User: Which surface of the target does this nanobody cover?

The target is a bacterial DUF433 domain-containing protein: MSTTLDSMLVRTPTVCGGRIRIDGTRITVHRIATLYKQGHTAEDIVQAYPHLALGQVYAALAYYHANREQIEIELAADAKLYDDLSAPGGSQ

The starting nanobody, numbered sequentially along its chain, is: QLQLVESGGGLVQAGGSMRLSCAASGTDDQVAFGWHRQAPGKQRELVAKIFDEGSDLDDSVKGRFTISRDNTKNTVYLQMNSLKVEDTAVYYCAAATSGEGKGKYWGQGTQVTVSS

This is the structural model for those sequences.
């Protein structure tokens, strides 16, 4: 029996906005990539999320590196939403 | 449709403490939260914001206010300590999401009144 890297990651339309995440969790590749970009190793990440295995974290990082351009676009969009919270007006 | 429910406002004496809560429902769990306030005769201004584990507070409340969220649900808290009369305002929860129903959403507001 073997485990494939693509079996560790899943998309579900109603979970995490349909973003790719570690199967069985609400932890997105975006979250793992954010920690990685802040200088955290995969071992650091597993210590912060003790329910994750190193294999799961490495799968997320591999996905990030293989899809870096698209993930970075999505991270930039998140940053813009965060900045938009400073404005007193907006939708609704 | 995302809905925000604020709670926790009221009357408090200067130097006192109060905690506001804001719960988001009707969307996925990738929500950025903020608290704004509007004092009488003033424009609405940002007090604090939080997304994921990162947060920012306005300089006027640093050291006195803390923003936090419950990682298991879409609920954000504003802990207000060492309250001053100048903190008197209507406090509004704001939320932003990029999923279905993307945009910025506002709560109805909760009054905080600090008496001297």
């Amino acid at each position: 029996m073997s485990t494939t890297l693509d079996s560790m990651l899943v998309r579900t339309p109603t979970v995490c906005g349909g973003r790719i995440r570690i199967d069985g969790t609400r932890i997105t590749v975006h979250r793992i990539a954010t920690l990685y970009k802040q200088g955290h190793t995969a071992e650091d990440i597993v210590q912060a999320y003790p329910h994750l295995a190193l294999g799961q974290v490495y799968a997320a990082l591999a996905y990030y590196h293989a899809n870096r351009e698209q993930i970075e676009i999505e991270l930039a969009a998140d940053a813009k939403l965060y900045d938009d919270l400073s404005a007193p007006g907006g939708s609704q | 449709q995302l809905q925000l429910v604020e709670s926790g406002g009221g009357l408090v004496q200067a130097g006192g403490s109060m905690r506001l809560s804001c719960a988001a429902s009707g969307t996925d769990d990738q929500v950025a939260f903020g608290w704004h306030r509007q004092a009488p005769g003033k424009q609405r201004e940002l007090v604090a914001k939080i997304f994921d584990e990162g947060s920012d507070l306005d300089d006027s409340v640093k050291g006195r206010f803390t923003i936090s969220r419950d990682n298991t649900k879409n609920t954000v808290y504003l802990q207000m300590n060492s309250l001053k009369v100048e903190d008197t305002a209507v406090y509004y929860c704001a939320a932003a999401t990029s999923g279905e129903g993307k945009g910025k959403y506002w709560g109805q507001g909760t009054q905080v009144t600090v008496s001297s």

Advisor: It covers the target's last helix and tail, from D78 to Q92, and a patch around C16, R26 and R31. All structures and outcomes here come from computation, with none measured in an experiment.

User: What does A32I do in the binder's CDR1?

Advisor: A32 rests against target L85. The substitution is predicted to impair binding, and no reliable binding arrangement emerges, perhaps because isoleucine needs more room. The starting design remains the parent, meaning the best design so far, from which each variant is made.

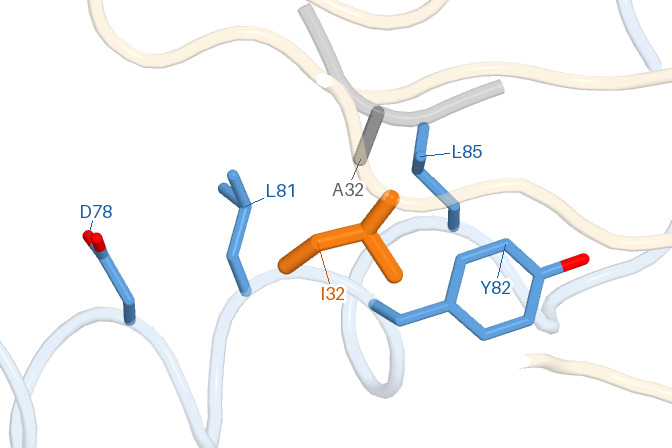
A32I near target Y82 and L85, with the old side chain gray, the new one orange and target residues blue. Throughout, dashed lines are the polar contacts of just the one model drawn; the discussion ignores those that don't recur across predictions.

User: What about D29V with K104N?

Advisor: D29 forms a salt bridge with target R26, while K104 touches target L85 and hydrogen-bonds to the backbone of D84, A87 and G89. The pair is expected to hurt and is dropped. The binder's placement becomes uncertain, and either substitution could be responsible.

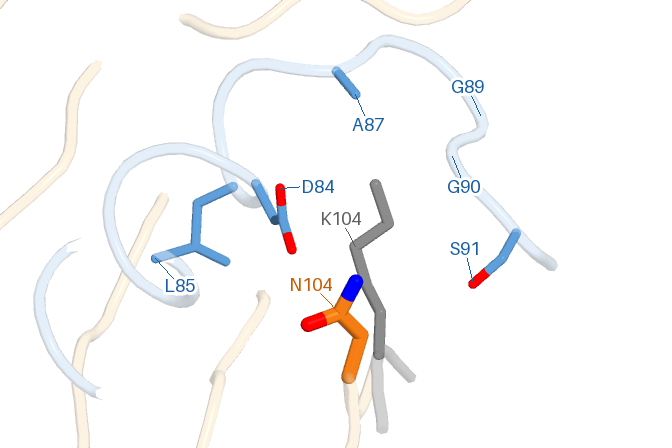
K104N beside target D84, L85, A87 and G89.

User: And D52F in CDR2?

Advisor: D52 makes a salt bridge with target R31. This variant is predicted to bind better and becomes the parent. Phenylalanine lies against target R31 and T34, and binder K104 gains a salt bridge to target D84. Arginine offers a flat face and a hydrocarbon stem as well as charge, so a ring may suit it here.

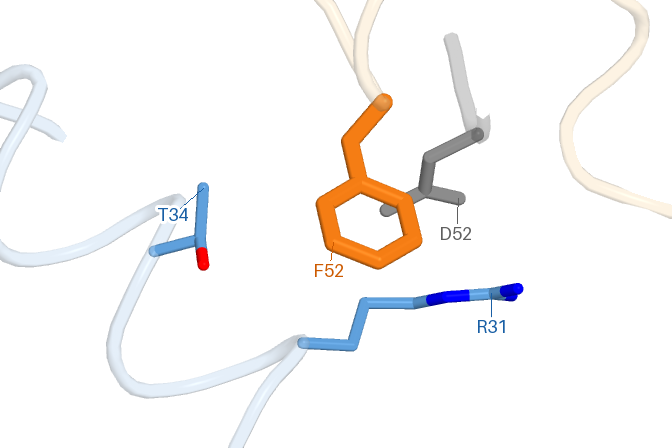
D52F beside target R31 and T34.

User: How does A96I fare in CDR3?

Advisor: A96 nestles against target L81 and L85. The substitution is predicted to be damaging, so alanine stays. No dependable complex emerges; even this hydrophobic spot may be too tight for a branched side chain.

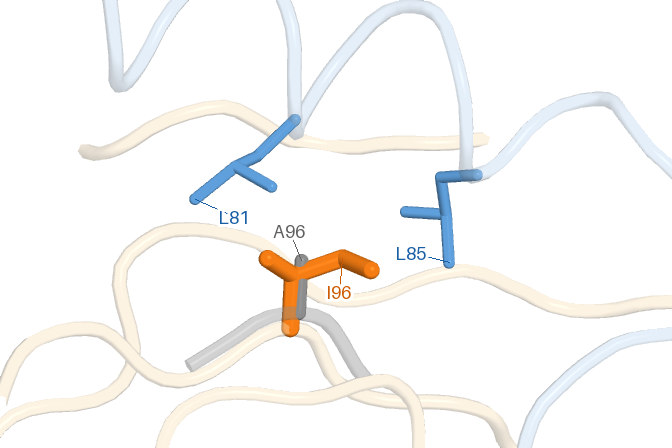
A96I beside target L81 and L85.

User: What happens with G99L?

Advisor: G99 only grazes target G17. Leucine is predicted to be tolerated, without displacing the parent. It meets G17 more fully, but other contacts disappear, including binder D29 against target C16, so gains and losses may cancel.

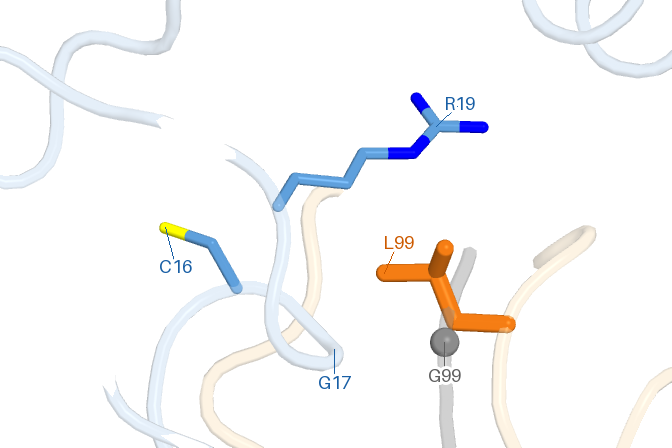
G99L near target C16, G17 and R19.

User: And I50V with K102E?

Advisor: I50 skims target Y82, and K102 skims target L81. Predicted binding is about the same, and neither is kept. Valine stays marginal, glutamate settles against L81, and binder W106 loses contact with target G89. Both positions appear peripheral.

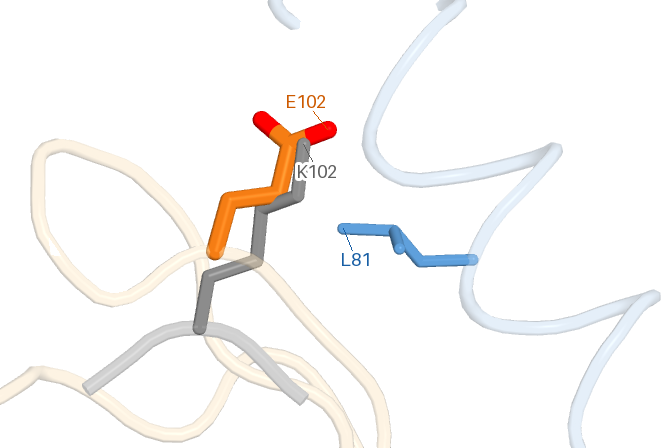
K102E beside target L81.

User: What does D29Y do?

Advisor: In this parent, D29 touches target C16. The modelled interaction gets stronger, and D29Y is carried forward. Tyrosine keeps that contact and also reaches target R19, probably because its ring covers more of the loop.

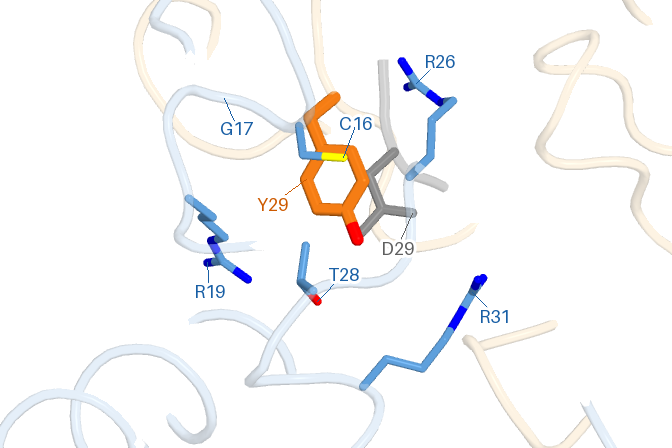
D29Y near target C16, R19 and R26.

User: How about Q30D with T97P?

Advisor: Q30 has no lasting target contact, and T97 brushes target L81. Together the substitutions are predicted to be advantageous, and both join the parent. D30 forms a salt bridge with target R26, while proline remains marginal. Binder D28 gains a backbone hydrogen bond with target C16, although binder Y29 leaves target C16 and R19. Charge pairing or a stiffer CDR3 could explain the gain.

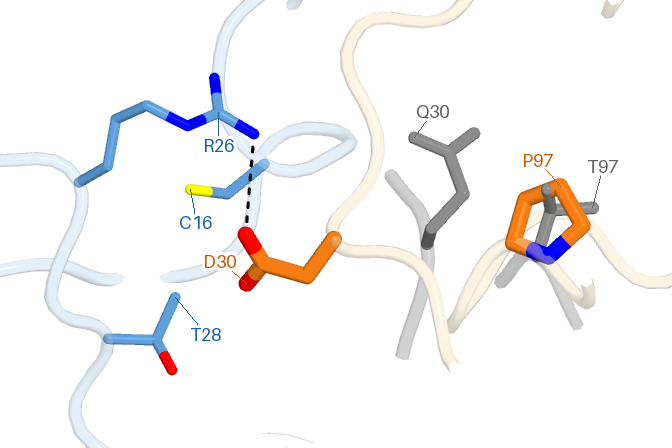
Q30D and T97P, with target C16, R26 and T28.

User: And Y29N with F52Q?

Advisor: Y29 now lies against target G17, and F52 against target R31. The variant is predicted to bind worse and is set aside. Both new amides hardly reach the target, and binder S98 loses its hydrogen bonds to target R19 and D78. Lost aromatic packing is a plausible cause, though each ring's share is unknown.

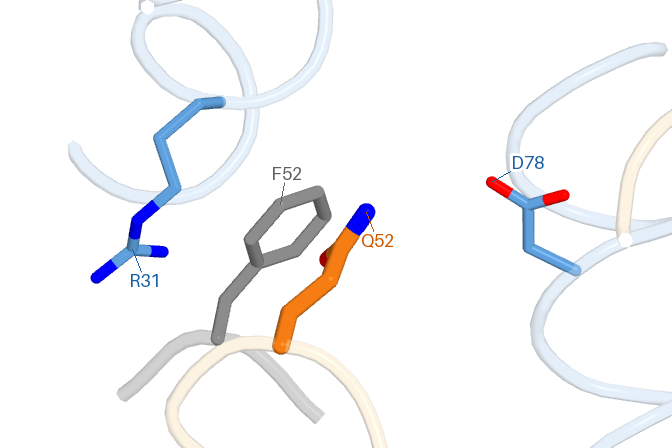
F52Q near target R31 and D78.

User: What about D30V with D56I?

Advisor: D30 pairs with target R26, and D56 hydrogen-bonds to target Y82. The modelled interaction gets weaker, so both aspartates stay. Valine finds no stable partner, and isoleucine only brushes Y82. Neither side chain can supply those polar interactions, and either loss may matter.

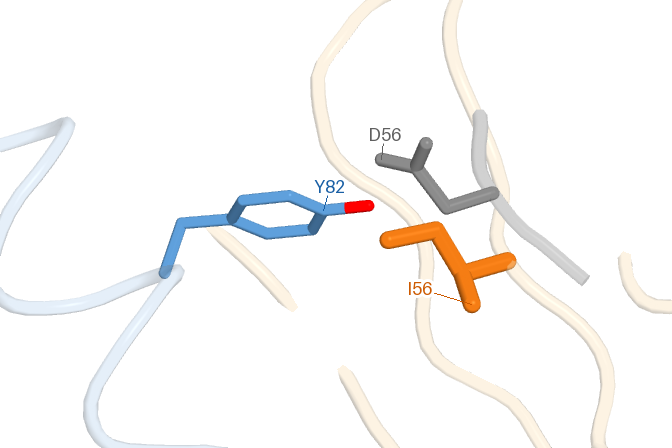
D56I beside target Y82.

User: How does F33M with K104T fare?

Advisor: F33 grazes target L85. K104 contacts target L85, pairs with D84 and hydrogen-bonds along the tail. The combination is expected to hurt and is discarded. Methionine stays marginal, threonine hardly reaches the target, and binder Y105 loses target Q92. Threonine may be too short, although F33M could contribute.

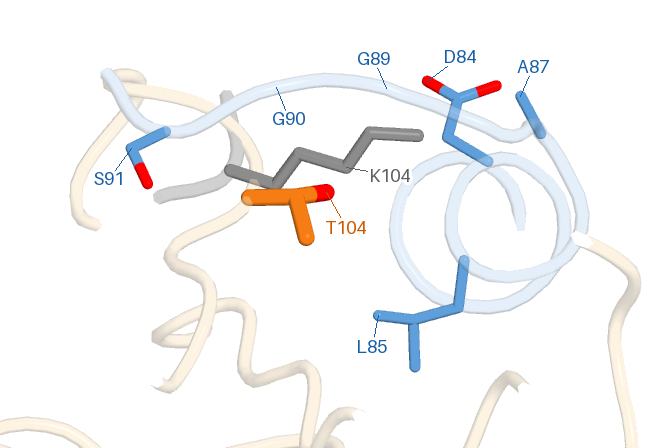
K104T near target D84, L85 and G90.

User: And F51L with S98L?

Advisor: F51 lies against target D78 and Y82, while S98 hydrogen-bonds to target R19 and D78. This pair is predicted to improve binding and forms the new parent. L51 retains the Y82 contact, and L98 rests against D78. Binder D30 gains a salt bridge to target R31, and binder F52 regains target T34. A better overall fit may outweigh the lost hydrogen bonds, but neither leucine can be credited alone.

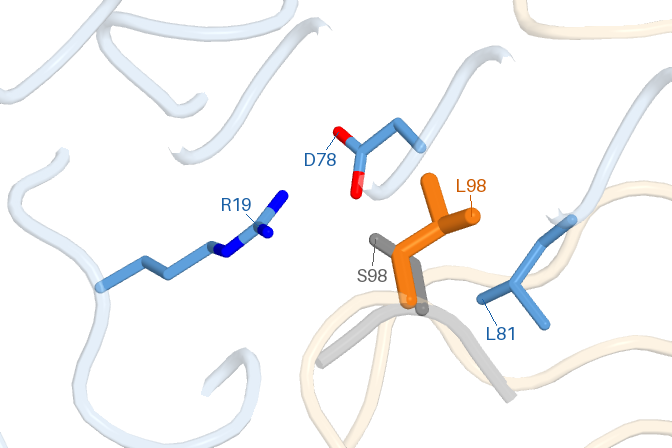
S98L near target R19, D78 and L81.

User: What does A94V do?

Advisor: A94 just reaches target L85. The modelled interaction is essentially unchanged, and the parent stands. Valine meets L85 while binder A96 loses it, suggesting a simple trade.

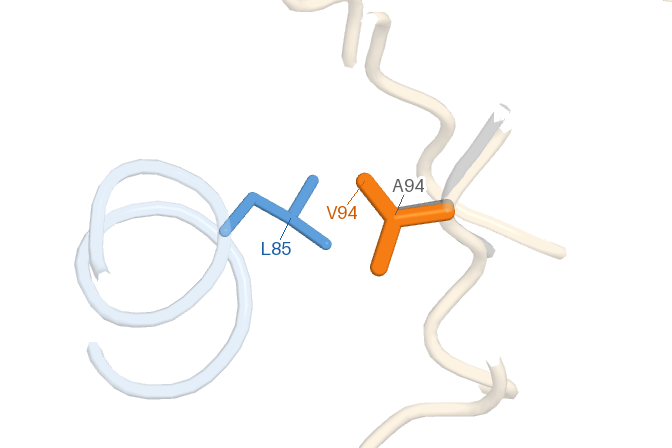
A94V beside target L85.

User: What about L98R?

Advisor: L98 rests against target D78. Arginine is predicted to be highly damaging and is rejected. The binder cannot be placed reliably, so contacts offer no explanation. Although D78 is acidic, crowding or repulsion from nearby target R19 and R31 might dominate.

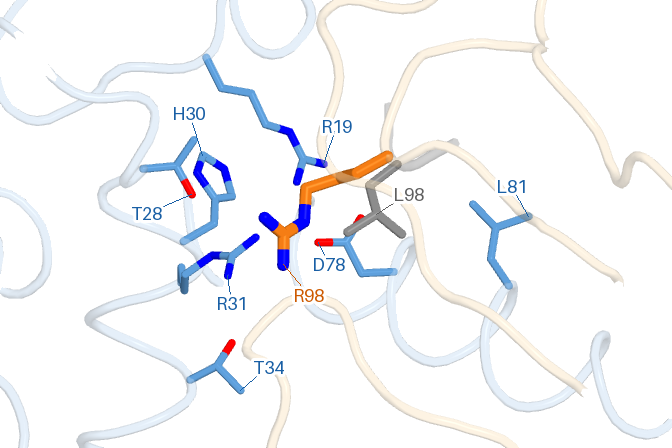
L98R laid onto the parent's pose, near target R19, R31 and D78.

User: And L98Y?

Advisor: This replaces the same leucine against target D78. The variant is predicted to bind far worse, so leucine stays. Tyrosine instead contacts target G17 and hydrogen-bonds to R19, while binder D28 loses its backbone bonds to target C16 and G17. The larger side chain may push CDR1 out of register.

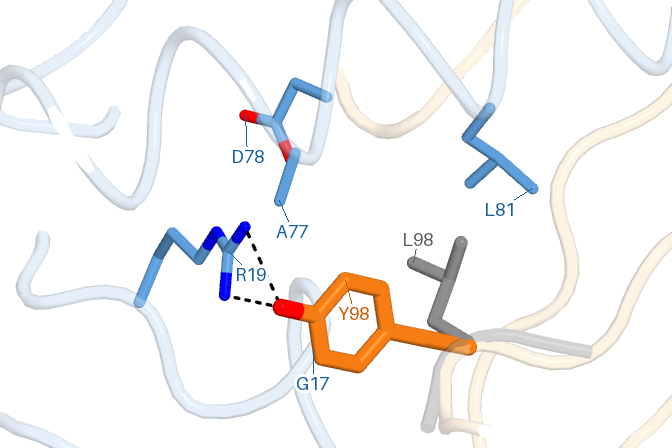
L98Y near target G17, R19 and D78, with the parent laid onto the variant's pose.

User: What happens with F33L and G34K?

Advisor: F33 and G34 both lightly touch target L85. The pair is expected to hurt greatly and is not kept. Leucine remains marginal, while lysine hydrogen-bonds to the backbone of target L85 and A87. Binder H36 loses its bond to L85, and binder R44 and D30 lose target P88 and R31, respectively. Lysine may displace established contacts, though its effect is not isolated.

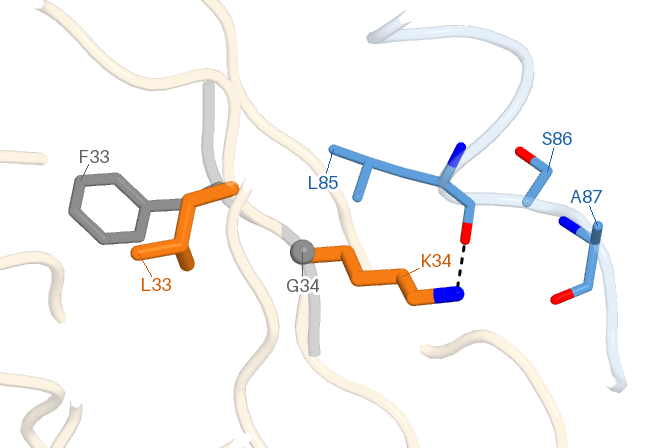
G34K and F33L near target L85, S86 and A87.

User: How about F52Y with K104I?

Advisor: F52 lies against target R31 and T34, and K104 engages target D84, L85 and the tail backbone. The pair is predicted to be tolerated, leaving the parent in place. Tyrosine preserves the ring contacts, while isoleucine rests on D84 and L85 without lysine's polar bonds. Hydrocarbon packing may suffice at 104, or tyrosine may offset a loss.

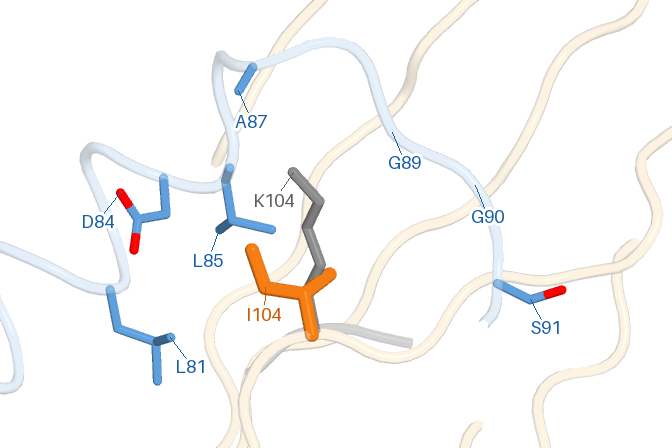
K104I near target D84, L85, A87 and G89.

User: Which design is best overall?

Advisor: The one carrying D29Y, Q30D, F51L, D52F, T97P and S98L, which is predicted to bind far better than the start, with a confidently modelled interface.

Its sequence is: QLQLVESGGGLVQAGGSMRLSCAASGTDYDVAFGWHRQAPGKQRELVAKILFEGSDLDDSVKGRFTISRDNTKNTVYLQMNSLKVEDTAVYYCAAAPLGEGKGKYWGQGTQVTVSS

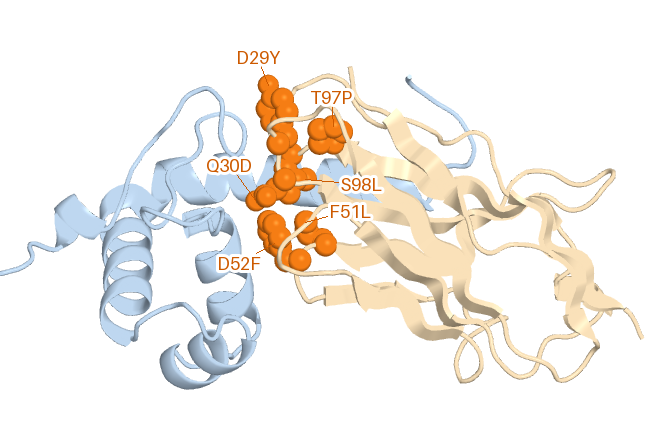
The whole complex, with the target pale blue, the binder pale orange and side chains that differ from the start as orange spheres.

User: What does this target want from a binder?

Advisor: The predictions favor aromatic rings at binder 52, against target R31 and T34, and at binder 29, by the target's G17 loop. Single substitutions support both. They also favor leucine at binder 98 over arginine or tyrosine. Paired substitutions suggest aspartates at binder 30 and 56, facing a target arginine and Y82, and a side chain at 104 that reaches target L85, such as lysine or isoleucine.

Binder H36, R44, K49 and W106 hold the target's last helix and tail, and the backbone of binder D28 pairs with target C16 and G17, although these positions are never varied. The predictions favor keeping binder 32, 96 and probably 34 small near target L85, and avoiding bulk that gains a local contact at the expense of its neighbors.